# Antibody loops against a DUF2087 domain

The surface covered by the binder is mostly helical, bordered by loops and rich in charged side chains. It belongs to a DUF2087 domain-containing protein from Amycolatopsis, and the binder is an antibody Fv. All structures and binding effects described here are computed, and none has been measured.

Target sequence: MASPEALVSALADPERLMLFARICTSPDGLPIAEDRHTAKLAMRLVSAGIVTVDGDRYRAVPQAFRDSLAKPANDPLEALFSRGRLTAIPRPGKLRQALLVKLAEQFEPGRVYTEPEVRAKLAAIYEDHAALRRYLVDAGLLQRSNDGRAYGRPAEARSGLETDGRRTHV

Starting antibody: VH: QVQLQQSGAELMKPGASVKISCKATGYTFIDYDIEWVKQRPGHGLEWIGEIDPENGNTNYNEKFKGKATFTADTSSNTAYMQLSSLTSEDSAVYYCARVAGSEPIPLKYWGQGTSVTVSS VL: DIKMTQSPSSMYASLGERVTITCKASQDIGNKLSWFQQKPGKSPKTLIYRASNLVDGVPSRFSGSGSGQDYSLTISSLEYEDMGIYYCLQHSSSHSTFGSGTKLEIK

Predicted structure:
């Protein structure tokens, strides 16, 4: 699934844009190029997902543009990060819960981690890694052993239905 | 706008090697081949070969295999041609060039040329 | 490699004259032939591509024709600025080949 930026990049070359226009205006598709240069231009369009090869012809995929716009234009989770690091922990609520769920994905379900391993993963994300760890444990997204030396991501399901299939796979 | 800026004239001795540069601006360097052309006075134009800067693949005219070596540096958007074991037959103007369009227009964009003179 | 035989090697023509330069390929090149003009001290300039298509900005007095192995460049009415050397190029195979060139001078 291509981002809007990837689609714009694919068309940012005037010669590639003109090739795309030729493909779009070819009702039966544009015959596959015999020359290597045109094939290379077309391949950039195919890789971006706005052109496909159908038999011996190139065809436009205009749906790719609509599909790229279906992504949220403003992702509030992504807005919390700068250069891969968390800038602040939001107030308790839906956004904090979504953040904690996202952070829990750093841990493989069923794997046991030591306290230094947990600290290293969370410290790479936020300076106050102890706060993040506490929130993850309080939310039940990370479990701590009774002696505090081991941590695990529970294979927690929404209801009892999730436990049957996903807990038995690796 | 597409521009190919070549390095300056070279005065060389027989047996030496010379490396000519061709700096590309105004387009995505790795998307287009760079072709090289030789012009000796009185001998017209000769196609030397081409390089794909994306992967470094080359295609040489058989006459120039062992004489010319193409490279490309994607960090500087610059193509190079090295000429080895220079002789007086290598004295020429050398051009880099690029194709245009999807129908295509061969050698539409040309560098300004680099004069190589080989003297004893 | 495909050999290109270009004729004539040089010619003199008068202003306003119709001029024709020819290229013959050693095999069928499927109209993958371009024409170039080079003026003294300048890089070559593409005039015609795919045998007969005029590059934007090239004067309409230039035209290209031919098919298979035989191709021509025509200047319908020669102007002083048309002096220079003309080359054909085949790009049908993986190795492009230039013709030997035609030097065009005005008498």
């Amino acid at each position: 699934m291509a981002s809007p930026e990837a689609l714009v990049s694919a068309l940012a070359d005037p010669e590639r844009l003109m090739l795309f226009a030729r493909i779009c205006t070819s009702p039966d598709g544009l015959p596959i190029a015999e020359d290597r240069h045109t094939a290379k231009l077309a391949m950039r369009l195919v890789s971006a997902g706005i052109v496909t090869v159908d038999g011996d012809r190139y065809r436009a995929v205009p749906q790719a543009f609509r599909d790229s716009l279906a992504k949220p234009a403003n992702d509030p989770l992504e807005a919390l990060f700068s250069r891969g690091r968390l800038t602040a922990i939001p107030r308790p609520g839906k956004l904090r819960q979504a953040l904690l769920v996202k952070l829990a994905e750093q841990f493989e379900p069923g794997r046991v981690y030591t306290e230094p391993e947990v600290r290293a993963k969370l410290a790479a994300i936020y300076e106050d890694h102890a706060a993040l760890r506490r929130y993850l444990v309080d939310a039940g997204l990370l479990q701590r052993s009774n002696d505090g030396r081991a941590y695990g991501r529970p294979a927690e399901a929404r209801s009892g239905l999730e436990t049957d299939g996903r807990r038995t796979h690796v | 706008q597409v521009q190919l800026q070549q390095s300056g004239a070279e005065l060389m001795k027989p047996g030496a090697s010379v490396k000519i540069s061709c700096k590309a601006t105004g387009y995505t360097f790795i998307d287009y081949d760079i072709e090289w052309v030789k012009q000796r006075p009185g001998h017209g134009l000769e196609w030397i070969g081409e390089i794909d800067p994306e992967n470094g693949n080359t295609n040489y005219n058989e006459k120039f295999k062992g004489k010319a070596t193409f490279t490309a540096d994607t960090s500087s958007n610059t193509a190079y041609m090295q000429l080895s074991s220079l002789t007086s037959e290598d004295s020429a103007v050398y051009y880099c060039a690029r194709v245009a369009g999807s129908e295509p227009i061969p050698l539409k964009y040309w560098g300004q040329g680099t004069s190589v003179t080989v003297s004893s | 490699d495909i050999k290109m035989t270009q004729s004539p090697s040089s010619m003199y023509a008068s202003l306003g004259e119709r001029v024709t330069i020819t290229c013959k390929a050693s095999q069928d090149i499927g109209n993958k032939l371009s024409w170039f003009q080079q003026k003294p001290g300048k890089s070559p300039k593409t005039l015609i591509y795919r045998a007969s298509n005029l590059v934007d900005g090239v004067p309409s007095r230039f035209s290209g024709s031919g098919s298979g192995q035989d191709y021509s460049l025509t200047i319908s009415s020669l102007e002083y600025e048309d002096m220079g050397i003309y080359y054909c190029l085949q790009h049908s195979s993986s190795h492009s080949t230039f013709g030997s060139g035609t030097k065009l001078e005005i008498k």

Residues are numbered sequentially along each chain, without an antibody numbering scheme. The starting antibody cannot be placed on the target with confidence, and each round modifies the best design so far.

## CDR-H1 and CDR-H2

Round 1 puts asparagine in place of heavy-chain Tyr27 and glutamine in place of Glu54, and predicted binding is essentially unchanged. Neither version has a reliable pose, so no contacts can be compared. The starting design is retained.

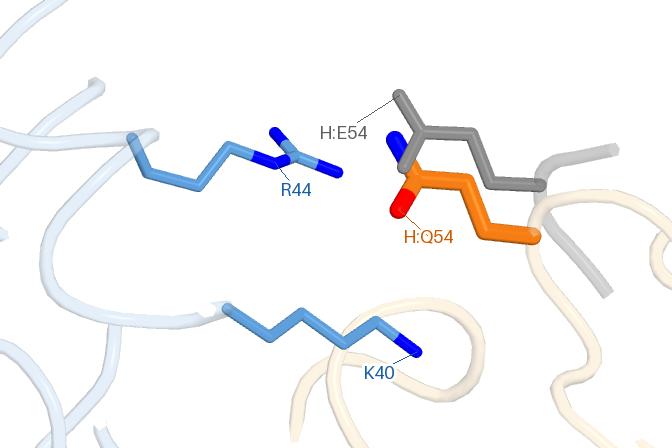
Glutamine in place of heavy-chain Glu54, with target Lys40 and Arg44; in close-ups the old side chain is gray, the new one orange and the target's residues blue. Dashes in these pictures mark polar contacts in a single prediction; a bond that most other predictions lack is treated as absent in the text.

## CDR-H3 and CDR-H1

With tyrosine in place of heavy-chain Pro104, the round 2 design is predicted to bind more tightly. A credible pose appears, with the tyrosine lying against target Asp35 and His37. Its broad ring probably offers a contact surface that proline cannot, and it is carried forward.

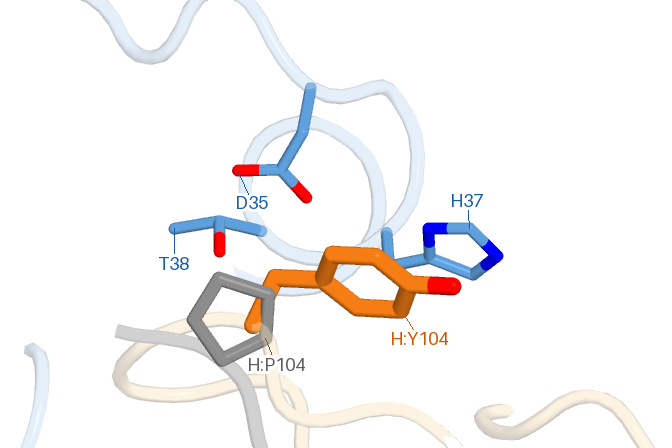
Tyrosine in place of heavy-chain Pro104, with target Asp35, His37 and Thr38.

Round 3 combines lysine in place of heavy-chain Tyr32, asparagine in place of Val99 and glycine in place of Ala100. Together they are predicted to strengthen binding greatly, and all are kept. Tyr32 hydrogen-bonds to target Asp13 and rests against Asp13, Glu15 and Leu41; lysine retains the Leu41 contact and forms salt bridges with both acids. Asn99, like valine, lies against target His37. Where Ala100 only grazes target Glu15, Gly100 makes a backbone hydrogen bond to His37, as does neighboring Gly101.

Elsewhere, heavy-chain Asp33 leaves target His37 for a salt bridge with Lys40, heavy-chain Asp52 pairs with target Arg36, and heavy-chain Asp31 loses contact with target Leu41. Better charge matching and a closer backbone approach are plausible causes, but no single replacement can take the credit.

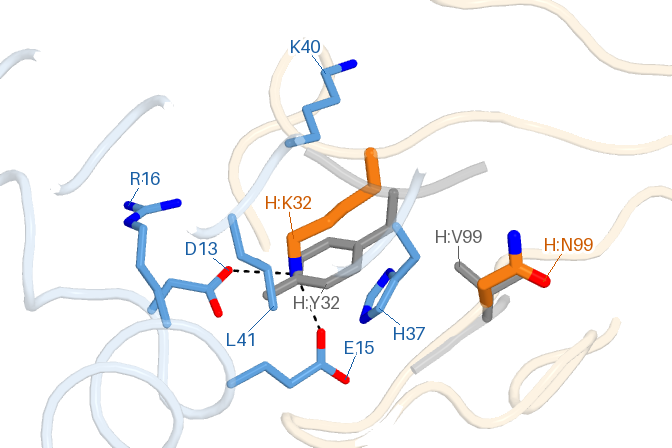
Lysine in place of heavy-chain Tyr32 and asparagine in place of Val99, with target Asp13, Glu15, Arg16, His37, Lys40 and Leu41.

Threonine in place of heavy-chain Glu103, in round 4, is predicted to weaken binding sharply. The glutamate rests against target Arg22, whereas the variant has no dependable pose. Losing a negative charge beside arginine may be responsible. Glu103 stays.

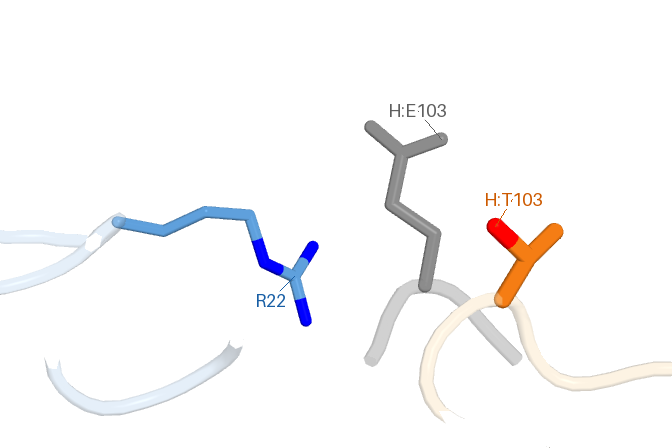
Threonine in place of heavy-chain Glu103, with target Arg22.

## Across the heavy-chain loops

Round 5 introduces asparagine in place of heavy-chain Lys32, leucine in place of Pro53 and aspartate in place of Glu103. The variant is predicted to bind much more weakly and is discarded, its placement now uncertain. Neutral asparagine cannot reproduce the salt bridges to target Asp13 and Glu15. Pro53 only brushes target Lys40 but may shape its loop, while aspartate preserves the charge near target Arg22. Their separate effects are unresolved.

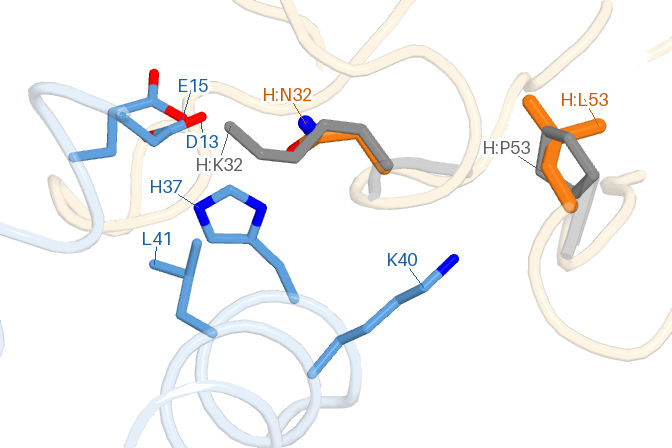
Asparagine in place of heavy-chain Lys32 and leucine in place of Pro53, overlaid on the earlier pose with target Asp13, Glu15, His37, Lys40 and Leu41.

In round 6, arginine in place of heavy-chain Lys32 and threonine in place of Ser102 are predicted to weaken binding greatly. Arginine still reaches target Glu15 and Leu41 but loses Asp13. Threonine keeps serine's packing against target Met18 and Leu19 and its backbone hydrogen bond to Arg22, and also touches Glu15. Despite added packing from CDR-H1, the heavy chain loses Asp33's salt bridge to target Lys40 and the glycine backbone bonds to target His37. The extra bulk may displace the loops, and neither replacement is kept.

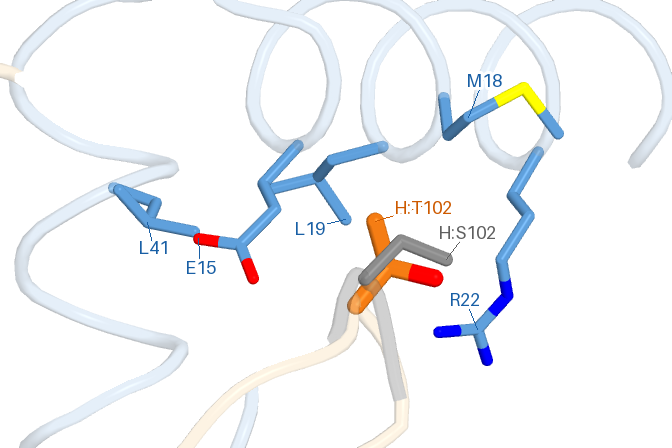
Threonine in place of heavy-chain Ser102, with target Glu15, Met18, Leu19, Arg22 and Leu41.

Round 7 uses isoleucine in place of heavy-chain Asn99 and serine in place of both Glu103 and Tyr104. This design is predicted to bind far more weakly and is dropped. It alters the side chains that meet target His37, Arg22 and Asp35 all at once, and no trustworthy pose remains to show which matters most.

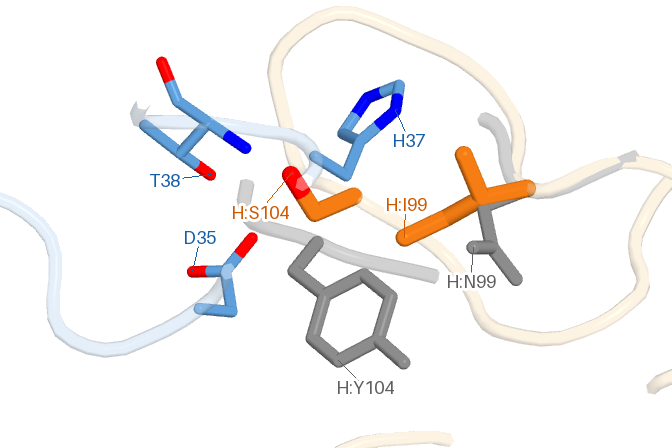
Serine in place of heavy-chain Tyr104 and isoleucine in place of Asn99, overlaid on the earlier pose with target Asp35, His37 and Thr38.

Tryptophan in place of heavy-chain Tyr104 is predicted to weaken binding severely in round 8. Tyrosine fits against target Asp35 and His37, but the tryptophan variant cannot be positioned reliably. Aromatic character alone seems insufficient: the larger ring system may not fit, or the hydroxyl may matter. Tyrosine remains.

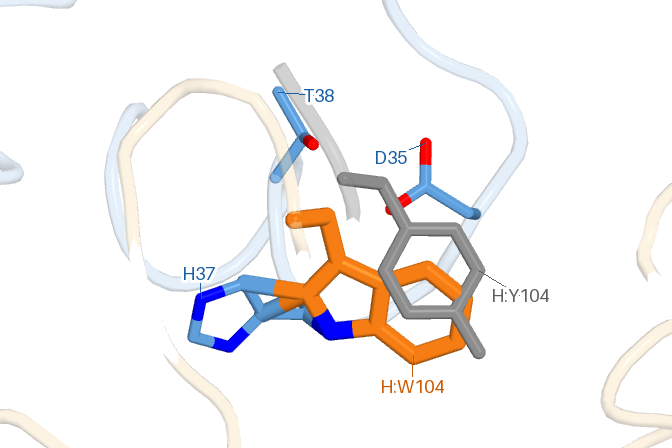
Tryptophan in place of heavy-chain Tyr104, with target Asp35, His37 and Thr38.

For round 9, aspartate in place of heavy-chain Ile30 and leucine in place of Lys32 give a design predicted to bind much more weakly. Ile30 hydrogen-bonds to target Lys40 through its backbone, which aspartate could in principle also do. Leucine, however, offers no charge to target Asp13 and Glu15. That is a likely cause, though unproven with paired replacements and an uncertain pose. Both are set aside.

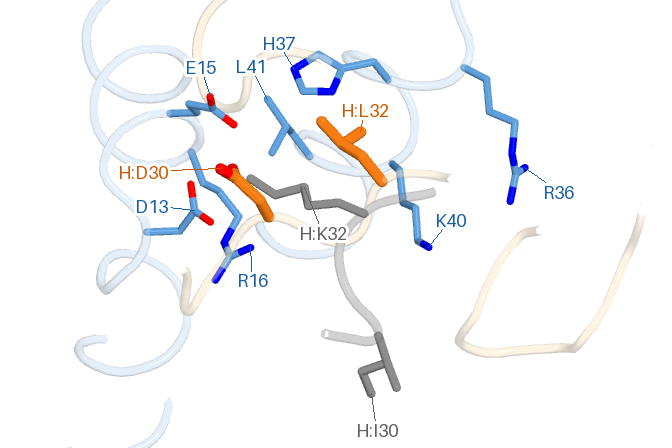
Leucine in place of heavy-chain Lys32 and aspartate in place of Ile30, overlaid on the earlier pose with target Asp13, Glu15, Arg16, Arg36, His37, Lys40 and Leu41.

## Along CDR-H3

Round 10 pairs aspartate in place of heavy-chain Glu103 with methionine in place of Leu107, and the design is predicted to bind more tightly. Either acid lies against target Arg22, neither residue at 107 touches the target consistently, and heavy-chain Lys32 loses its packing against target Leu41. These contacts do not explain the gain. Both replacements enter the best design so far, suggesting that aspartate alone was not the trouble in round 5.

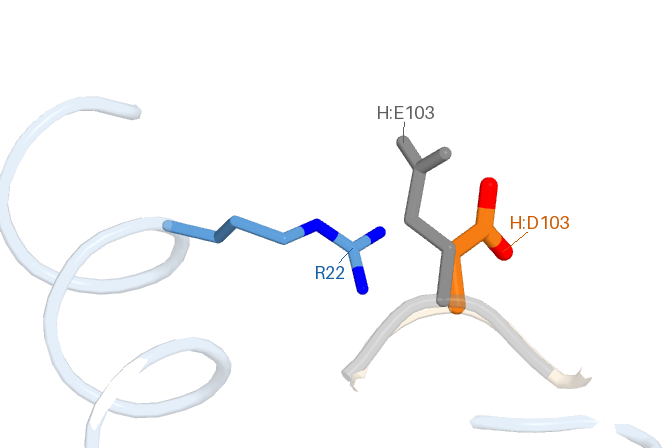
Aspartate in place of heavy-chain Glu103, with target Arg22 and the old binder overlaid on the new pose.

Leucine in place of heavy-chain Asn99, in round 11, is predicted to weaken binding greatly. Asparagine sits against target His37, and the leucine variant has no well-defined pose. Valine also makes that contact in an earlier design, so size or shape may matter as much as polarity. Asn99 is retained.

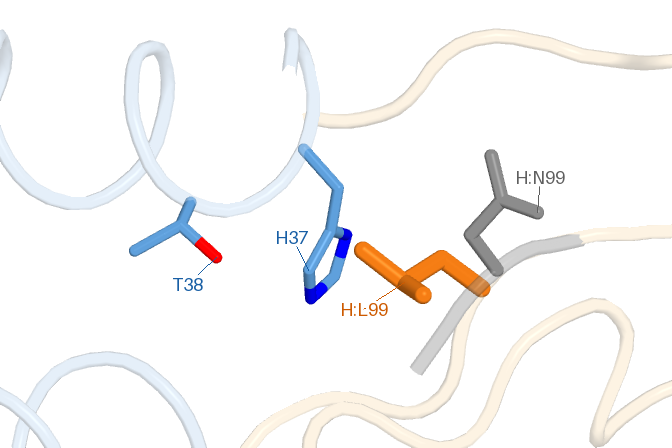
Leucine in place of heavy-chain Asn99, overlaid on the earlier pose with target His37 and Thr38.

## CDR-H2 and CDR-H3

With glycine in place of heavy-chain Asp52, the round 12 variant is predicted to bind far more weakly and is rejected. Aspartate forms salt bridges with target Arg36 and Lys40. Glycine removes the charge and may loosen the loop, either of which could explain why the pose becomes uncertain.

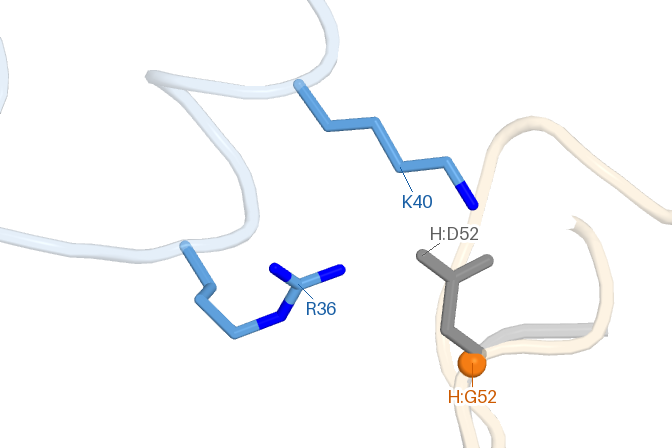
Glycine in place of heavy-chain Asp52, overlaid on the earlier pose with target Arg36 and Lys40.

Round 13 puts isoleucine in place of heavy-chain Asp103, which is predicted to weaken binding sharply. Isoleucine still touches target Arg22, and CDR-H1 gains packing against target Leu41 and Arg44. Yet heavy-chain Lys32, Asp33 and Asp52 lose their salt bridges to target Asp13, Lys40 and Arg36, respectively. As with threonine, a neutral, branched side chain here seems to unsettle the wider interface, so aspartate stays.

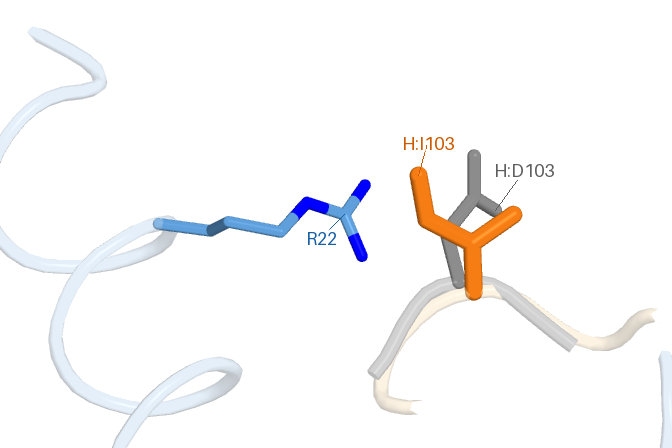
Isoleucine in place of heavy-chain Asp103, with target Arg22.

In round 14, leucine in place of heavy-chain Asp52 yields a design predicted to bind much more weakly. It has no convincing pose and is not kept. Leucine supplies the bulk that glycine lacks but cannot pair with target Arg36 and Lys40, pointing to the missing negative charge as the shared problem.

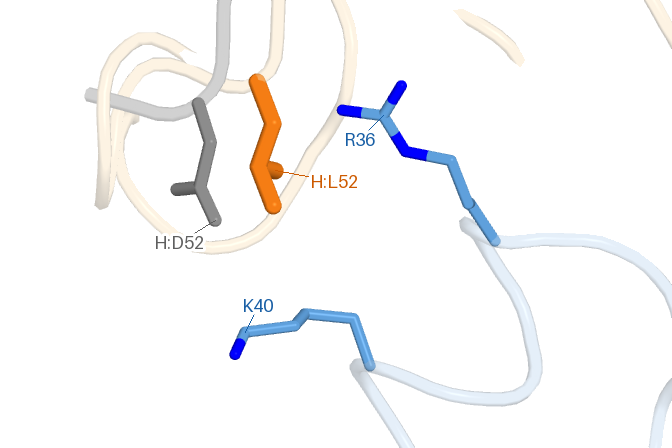
Leucine in place of heavy-chain Asp52, with target Arg36 and Lys40.

Isoleucine in place of heavy-chain Ser102 is predicted to weaken binding in round 15. It keeps serine's contacts with target Met18 and Leu19 and adds packing against Glu15 and Arg22, while its backbone hydrogen bond moves from Arg22 to Thr38. Heavy-chain Asp103 now forms a salt bridge with target Arg22, and heavy-chain Asp52 packs against target Arg36. These additions do not explain the decline, though the shifted backbone bond may reflect a poorer loop fit. Serine stays.

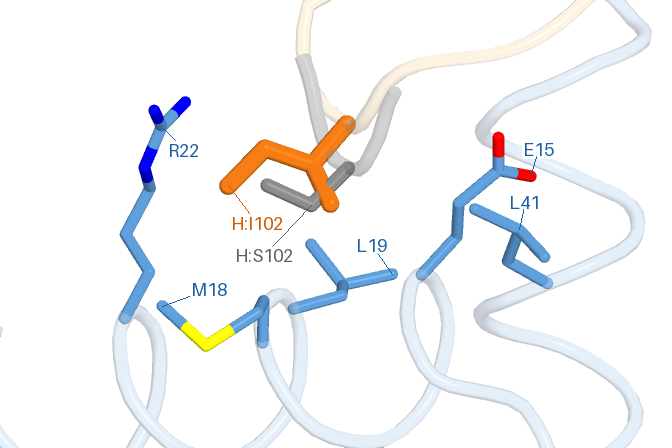
Isoleucine in place of heavy-chain Ser102, with target Glu15, Met18, Leu19, Arg22 and Leu41.

## The whole interface

The best design overall comes from round 10 and carries heavy-chain Lys32, Asn99, Gly100, Asp103, Tyr104 and Met107. It has a confidently modelled interface and is predicted to bind far more tightly than the starting antibody.

Final antibody: VH: QVQLQQSGAELMKPGASVKISCKATGYTFIDKDIEWVKQRPGHGLEWIGEIDPENGNTNYNEKFKGKATFTADTSSNTAYMQLSSLTSEDSAVYYCARNGGSDYIPMKYWGQGTSVTVSS VL: DIKMTQSPSSMYASLGERVTITCKASQDIGNKLSWFQQKPGKSPKTLIYRASNLVDGVPSRFSGSGSGQDYSLTISSLEYEDMGIYYCLQHSSSHSTFGSGTKLEIK

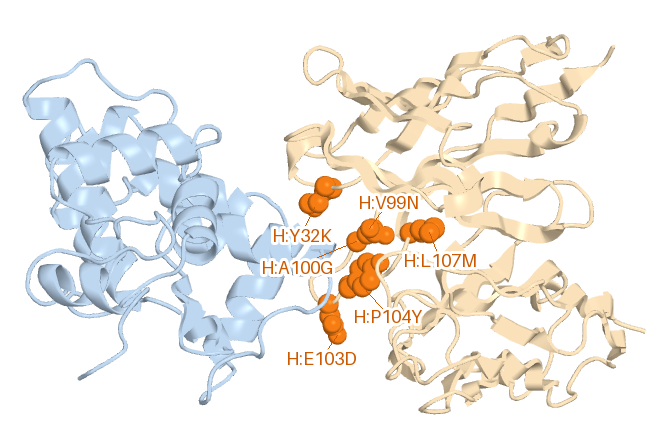
The final complex, with the target pale blue, the binder pale orange and side chains that differ from the start as orange spheres.

The predictions favor matched charges: heavy-chain Lys32 facing target Asp13 and Glu15, and heavy-chain Asp33 and Asp52 facing target Arg36 and Lys40. Further salt bridges, never tested individually, join heavy-chain Asp31 to target Arg16, Arg44 and Arg83, heavy-chain Glu54 to target Arg85, heavy-chain Arg98 to target Glu15, and light-chain Lys32 to target Glu34. Heavy-chain Asp31 also lies close to the like charge of target Asp13.

In CDR-H3, the predictions favor a compact fit. Asn99 and the backbones of Gly100 and Gly101 meet target His37, a small serine at 102 sits against Met18 and Leu19, an acid at 103 faces Arg22, and Tyr104 covers Asp35 and His37. They disfavor neutral residues at heavy-chain 52 and 103 and bulkier ones at 99, 102 and 104, and every combination that replaces heavy-chain Lys32 also fares worse. On this surface, extra packing is not predicted to compensate for disturbed salt bridges and backbone hydrogen bonds.